# Mutating a minibinder against the Paenibacillus InsJ-like helix-turn-helix protein

The target was the insertion element IS150 protein InsJ-like helix-turn-helix domain-containing protein from Paenibacillus.

Target sequence: MTRFSTNEKIQAVMRYKKGSDSLKTIAKSIGVHHSVFSNWISQYEHHGEEAFKKGYTSYPAQIKLDVLNYMNEFGTSARETAAIFNIASHSTILSWQRSLELHGIDALRP

Starting minibinder: SAEEELYQYIQLFQIIFRLYLKARRRAAASDGGDGEEAEAKIRRYSAILRKIASQILELIRAIQQ

The two are predicted to dock like this:
Amino acid sequence: MTRFSTNEKIQAVMRYKKGSDSLKTIAKSIGVHHSVFSNWISQYEHHGEEAFKKGYTSYPAQIKLDVLNYMNEFGTSARETAAIFNIASHSTILSWQRSLELHGIDALRP
Amino acid sequence: SAEEELYQYIQLFQIIFRLYLKARRRAAASDGGDGEEAEAKIRRYSAILRKIASQILELIRAIQQ
């Protein structure tokens, strides 16, 4: 199980905003997939530090697509994929997959 | 933007297409019972793929305007 604290996420975003390191470099250095880190940056830009408080959960369509595409491409299980993308529960990925099968692209919108 | 949306629909198409191919493989290997469920999935995914393809074409047209 991999999880990042609010402060760790803020520090990573501030490192990116400082401009000395690329998005992919920072994501790799902290052990998170670059699409997840990109989402942290976006969430911080829209919501500030509030985005990272406990109880706040938002997965934009791009993150859902990246997660599902990775799982299909590499054949990883939902549990493996959740660990790779630092998603708290693999059931979240399974719910996205079920919703996609029923509703197409509309299922991935927040 | 239209370009971002186009990329997202292409990614979705790729995901559904792989599910479609998996359903086709299961239908081809089936001895009966699983074949009906696999055929239902093939029909469902085909419909979704057509809808996504239509959206992709509309977005391409919009970008080229």

Every structure and every verdict on binding below came from a computed prediction of the interface, not from measurement.

## Candidate 1: I15V+I16P

I15V+I16P, in the binder's first helix, underperformed the starting design in silico. Neither design had a reliable placement on the target, so contacts could not explain the loss. Proline may have disrupted the helix, but it was not tested alone.

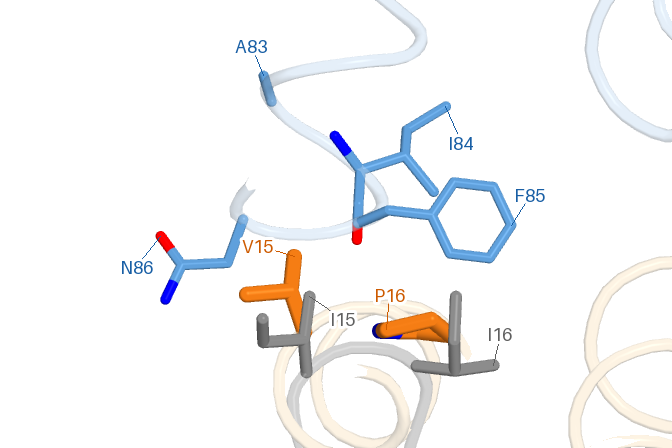
I15V+I16P near target Ala83, Ile84, Phe85 and Asn86, with the old binder laid onto the new pose (old side chains gray, new ones orange, target residues blue). Throughout, dashed lines are the polar contacts of just the one model drawn; the discussion ignores those that don't recur across predictions.

## Candidate 2: E5Y+R18Y

E5Y+R18Y was predicted to be neutral. Replacing two charged helix 1 residues with tyrosines left the binding mode uncertain, and the starting design was retained.

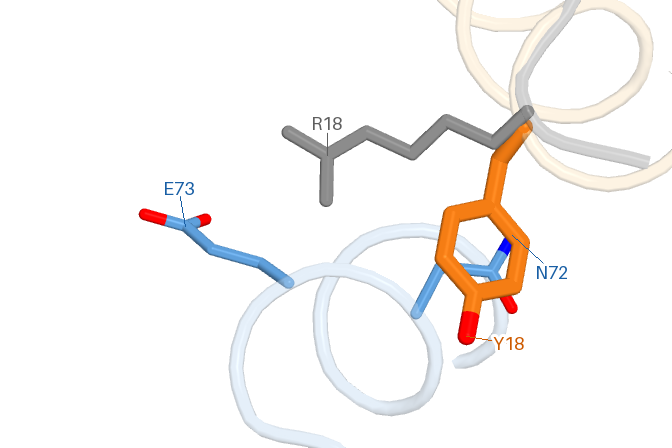
R18Y with target Asn72 and Glu73.

## Candidate 3: Q8I

Q8I gave a predicted loss against the starting design. It exchanged a polar amide on helix 1 for a branched hydrocarbon, but there were no trustworthy contacts to interpret before or after.

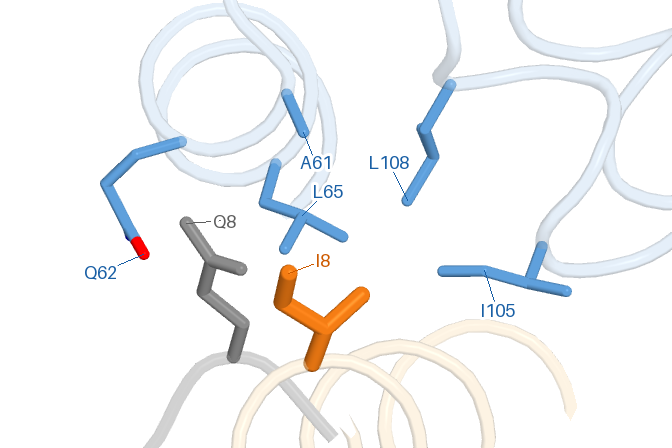
Q8I among target Ala61, Gln62, Leu65, Ile105 and Leu108.

## Candidate 4: R44E

R44E was expected to reduce affinity, so the starting design stood. The mutation reversed a charge on helix 2; with both poses uncertain, the cause of the loss remained open.

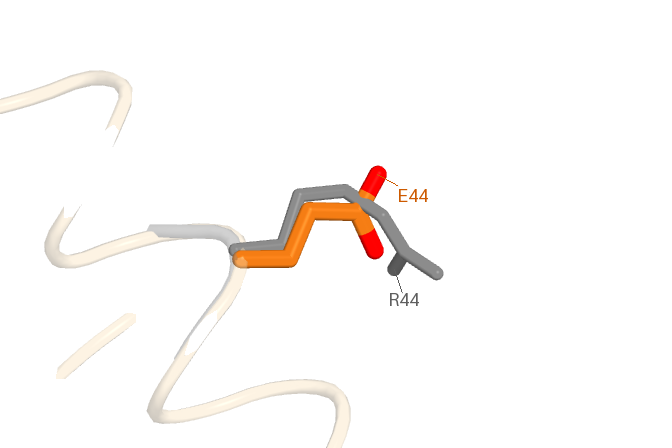
R44E, with the old binder laid onto the new pose and no target residue near enough to draw.

## Candidate 5: I16F

I16F outperformed the starting design in silico and became the best design so far. The binder now took up a well-defined position, with Phe16 on helix 1 resting against target Leu100 and Gly104. Glycine's lack of a side chain can leave room for a flat ring, so phenylalanine plausibly covered this nonpolar patch better than isoleucine could.

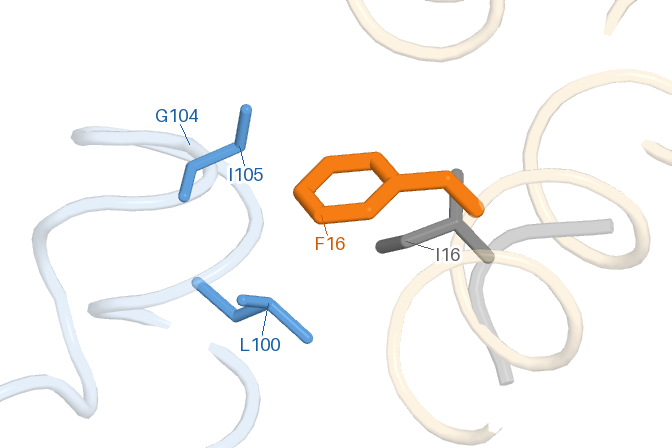
I16F with target Leu100, Gly104 and Ile105.

## Candidate 6: Q8I

Q8I, this time on the Phe16 design, was predicted to be deleterious and was dropped. Binder Gln8 had hydrogen-bonded to target Gln62 and lain against Leu65, whereas the mutant could not be placed reliably. Isoleucine's side chain cannot make that bond, although this alone did not establish the cause.

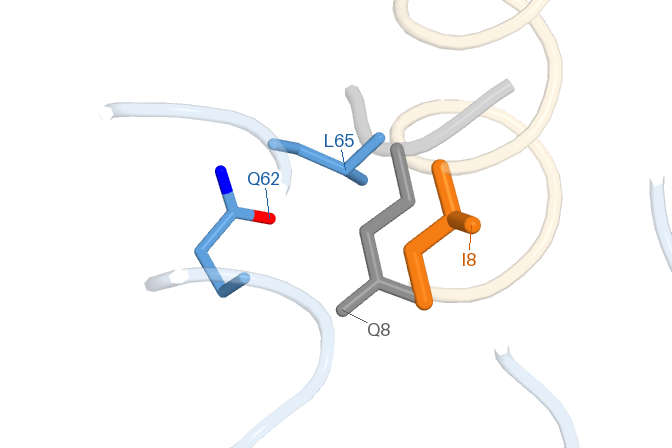
Q8I beside target Gln62 and Leu65.

## Candidate 7: Y7S

Y7S brought a predicted loss relative to the Phe16 design. Tyr7, on binder helix 1, had leaned on target Gln62, and with serine the pose became uncertain. Serine was probably too small to supply the same packing, and it is also a weak helix former.

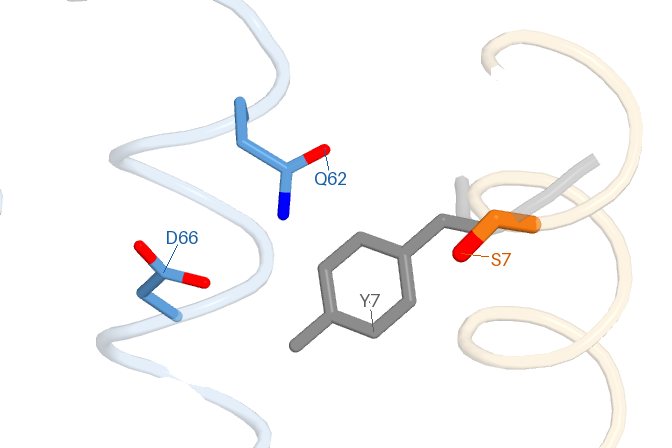
Y7S near target Gln62 and Asp66.

## Candidate 8: Y9N+L12Y

Y9N+L12Y underperformed in silico and was set aside. On helix 1, Tyr9 had hydrogen-bonded to target Arg109, and Leu12 had contacted target Leu65. No dependable pose remained. Tyrosine may have crowded the space beside Leu65, but its effect could not be separated from that of shortening residue 9.

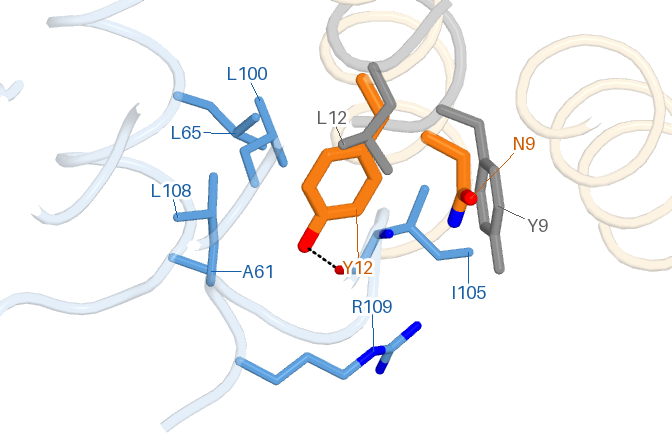
Y9N+L12Y amid target residues including Leu65, Ile105, Leu108 and Arg109.

## Candidate 9: Q8F

Q8F left predicted affinity about unchanged and was not kept. Binder residue 8 gave up its hydrogen bond to target Gln62, stayed against Leu65 and reached Ala61 and Leu108. Elsewhere, binder Ile15 gained contact with target Leu65, while binder Tyr9 lost its bond to Arg109. Added nonpolar packing seemed to offset the lost polar contacts, so the Gln8 bond was not indispensable.

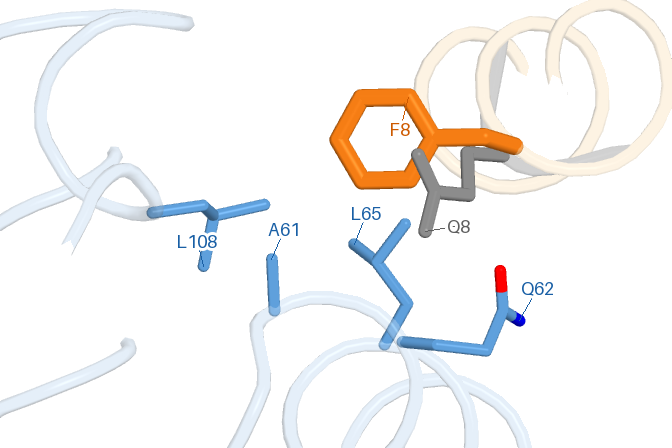
Q8F with target Ala61, Gln62, Leu65 and Leu108.

## Candidate 10: L12P+F16Y

L12P+F16Y was expected to reduce affinity and was discarded. Binder Leu12 had met target Leu65, and Phe16 had covered target Leu100 and Gly104; the mutant had no clear binding mode. A proline within helix 1 or a hydroxyl pressed into a nonpolar patch could each have been responsible.

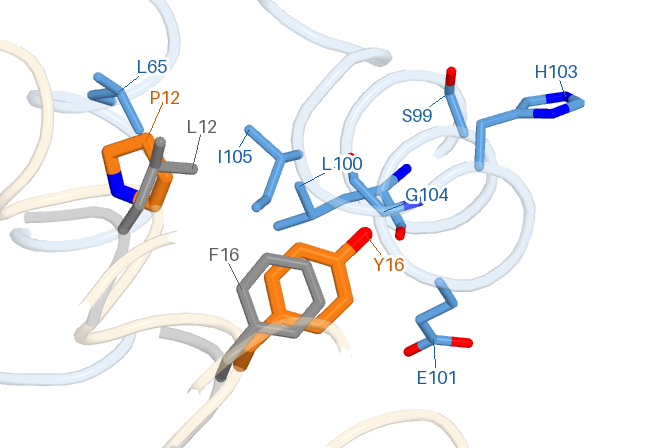
L12P+F16Y laid onto the earlier design's pose, with target residues including Leu65, Leu100 and Gly104.

## Candidate 11: L12I+Y45I

A predicted loss followed L12I+Y45I, leaving the Phe16 design in place. Binder Leu12 had packed against target Leu65, while Tyr45 on helix 2 had only grazed target Glu101. The new pose was unreliable. A β-branched residue 12 may have fitted poorly, though removing the ring at 45 could also have mattered.

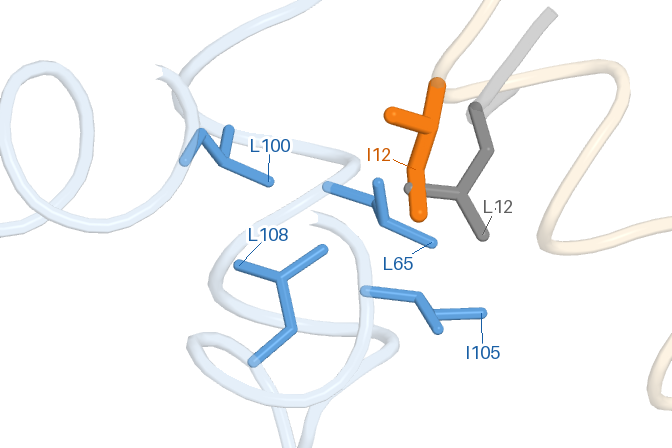
L12I among target Leu65, Leu100, Ile105 and Leu108.

## Candidate 12: Y7L+Q11T+R18Y

Y7L+Q11T+R18Y was predicted to be beneficial, and all three helix 1 mutations were carried forward. Leu7 and Tyr18 preserved their predecessors' packing against target Gln62 and Asn72, respectively. Thr11 kept Gln11's hydrogen bond to target Gln62 and its contact with Leu65, lost the bond to Asp66, and packed against Asn69 instead of making a backbone hydrogen bond to it.

Nearby, binder Gln14 gained a hydrogen bond to target Asn69, Ile15 reached target Leu65, and Gln8 switched to a backbone bond with target Gln62. The shorter residue 11 may have let the helix settle more snugly, but no mutation could be credited individually.

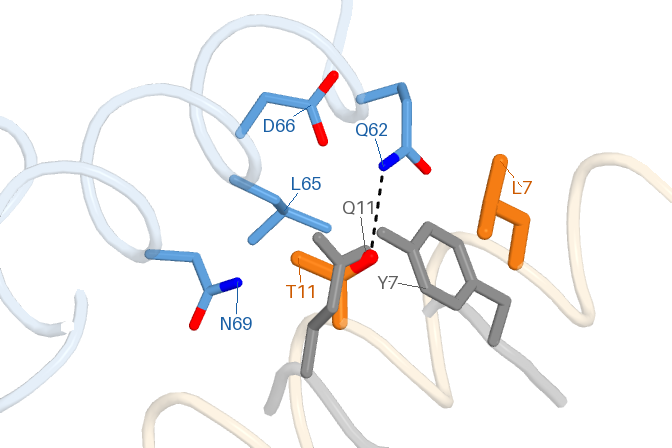
Y7L+Q11T with target Gln62, Leu65, Asp66 and Asn69.

## Candidate 13: L7M+I15M+F16A

L7M+I15M+F16A produced a large predicted loss against the best design so far. Binder Leu7 had touched target Gln62, Ile15 had spanned target Leu65, Asn69 and Leu100, and Phe16 had covered target Leu100 and Gly104. No reliable pose survived. Removing the ring that had helped in candidate 5 was a likely contributor, although the flexible methionines may have added to the cost.

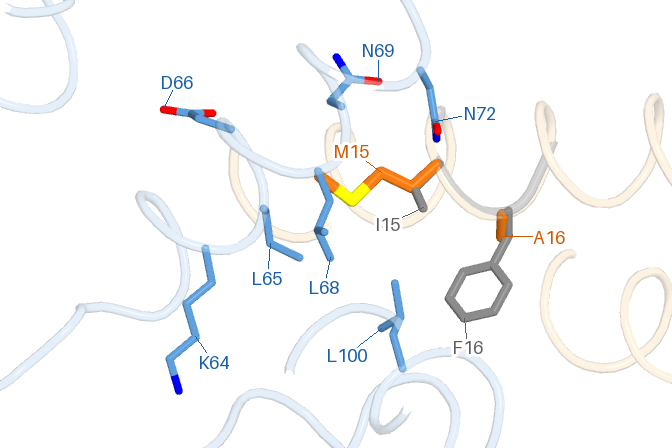
I15M+F16A laid onto the earlier design's pose, with target residues including Leu65, Leu68, Asn69 and Leu100.

## Candidate 14: L7Y

The reversion L7Y was neutral in silico, so Leu7 stayed. Both side chains lay against target Gln62, suggesting that sufficient bulk mattered more here than aromaticity. Candidate 12's gain therefore probably came from Q11T, R18Y or both.

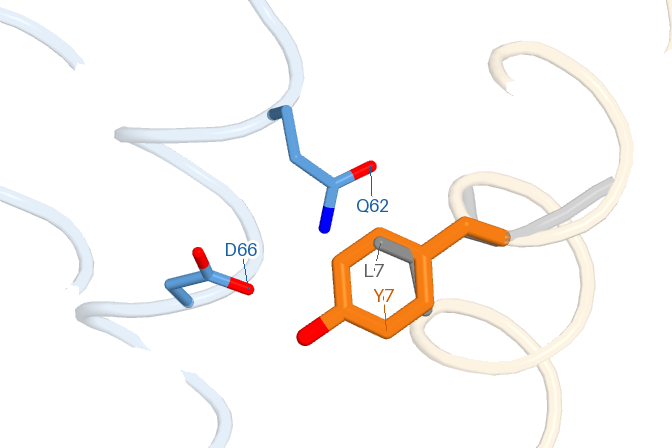
L7Y beside target Gln62 and Asp66.

## Candidate 15: Q14N+R44K+I52E

Q14N+R44K+I52E was predicted to be deleterious and was not adopted. Binder Gln14 had hydrogen-bonded to target Asn69. On helix 2, Arg44 had bonded to the target backbone at Glu101 and Leu102, and Ile52 had contacted target Ile105. The mutant's placement was uncertain. Asparagine's shorter reach, lysine's lack of a guanidinium group and a charge beside Ile105 were all plausible causes.

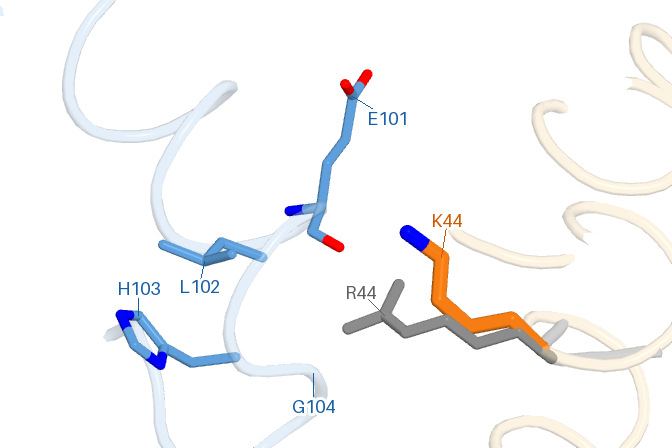
R44K laid onto the earlier design's pose, with target Glu101, Leu102, His103 and Gly104.

## Candidate 16: I15Y

I15Y was expected to enhance affinity and became the best design so far. On helix 1, Ile15 had contacted target Leu65, Asn69 and Leu100. Tyr15 kept Leu100, traded Leu65 for Leu68 and made a backbone hydrogen bond to Asn69. Its longer aromatic side chain apparently bridged Leu68 and Leu100 well.

Other contacts shifted too. At target Asn69, binder Thr11 went from packing to a backbone hydrogen bond, and Gln14 from a hydrogen bond to packing. Binder Tyr45 gained a bond to target Glu101, while Gln8 lost its packing against target Leu65.

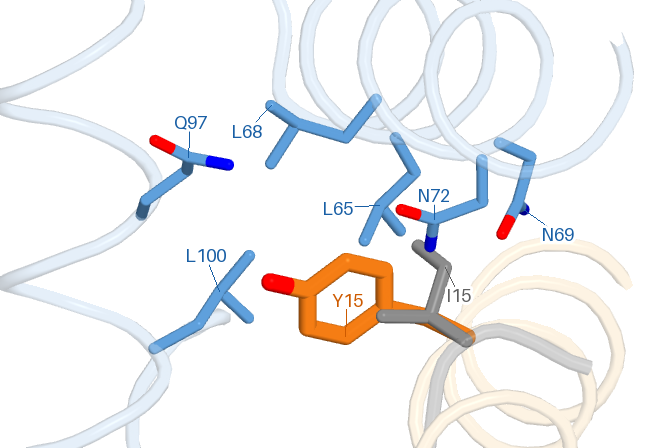
I15Y among target Leu65, Leu68, Asn69, Asn72, Gln97 and Leu100.

## Candidate 17: Q8I+L12A

Q8I+L12A outperformed the Tyr15 design by a wide margin in silico, and both helix 1 mutations were kept. Gln8 had only brushed target Ala61, Gln62, Leu65 and Leu108; Ile8 packed against Gln62 and made a backbone hydrogen bond to it. Ala12 retained Leu12's contacts with target Leu65 and Ile105 but no longer reached Leu108.

Binder Glu5 gained a salt bridge to target Arg109. Binder Tyr15 took over packing and hydrogen bonding with target Glu101 from Tyr45, and Phe16 lost contact with target Gly104.

Q8I alone had twice given a predicted loss, so the small, helix-favoring alanine may have let the helix reseat in a way that suited Ile8. However, L12A was never tested alone, and the surrounding sequence had changed since those candidates.

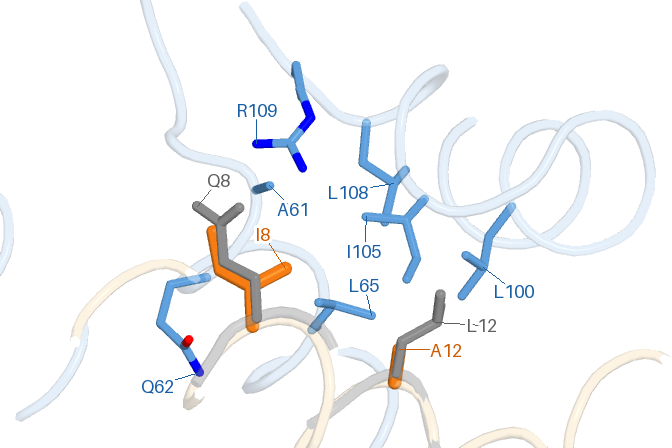
Q8I+L12A with target Ala61, Gln62, Leu65, Leu100, Ile105, Leu108 and Arg109.

## Final design: Y7L+Q8I+Q11T+L12A+I15Y+I16F+R18Y

Candidate 17 was the best overall, with a confidently modelled interface and a large predicted gain over the start.

Final sequence: SAEEELLIYITAFQYFFYLYLKARRRAAASDGGDGEEAEAKIRRYSAILRKIASQILELIRAIQQ

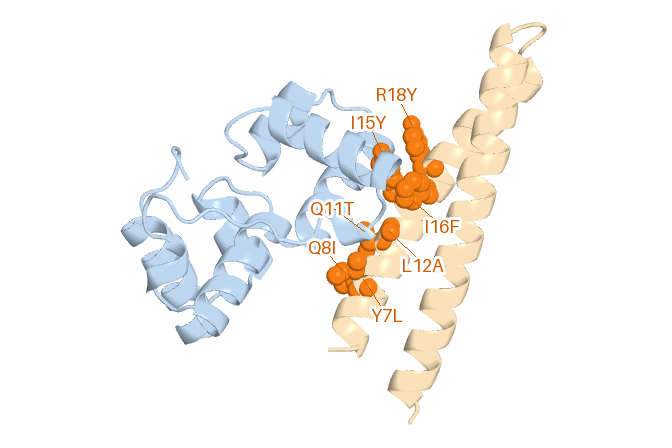
The whole final complex, with the target pale blue, the binder pale orange and side chains that differ from the start as orange spheres.

## What the predictions favored

The predictions favored an interface carried by binder helix 1, lying across the target's Gln62–Asn72 and Leu100–Arg109 segments. The clearest preferences, each isolated by a single mutation, were aromatic: binder Tyr15 against target Leu68 and Leu100, and Phe16 against Leu100, both finally touching Glu101 as well.

Binder position 7 accepted leucine or tyrosine against target Gln62. Ile8 was favored only alongside a small Ala12, which faced target Leu65 and Ile105. A compact, polar Thr11 bonding to target Gln62 and an aromatic Tyr18 on target Asn72 were supported only in combination. The final model also used binder Tyr9, Gln14 and Leu19 for packing, an acidic Glu5 opposite target Arg109, and Arg44 as a hydrogen-bond donor to the backbone of target Glu101.

In the binder, the predictions argued against serine at 7 and, on the starting design, glutamate at 44. Prolines in helix 1, alanine at 16, tyrosine or isoleucine at 12 and a charge at 52 also looked worth avoiding, though each appeared only alongside other mutations.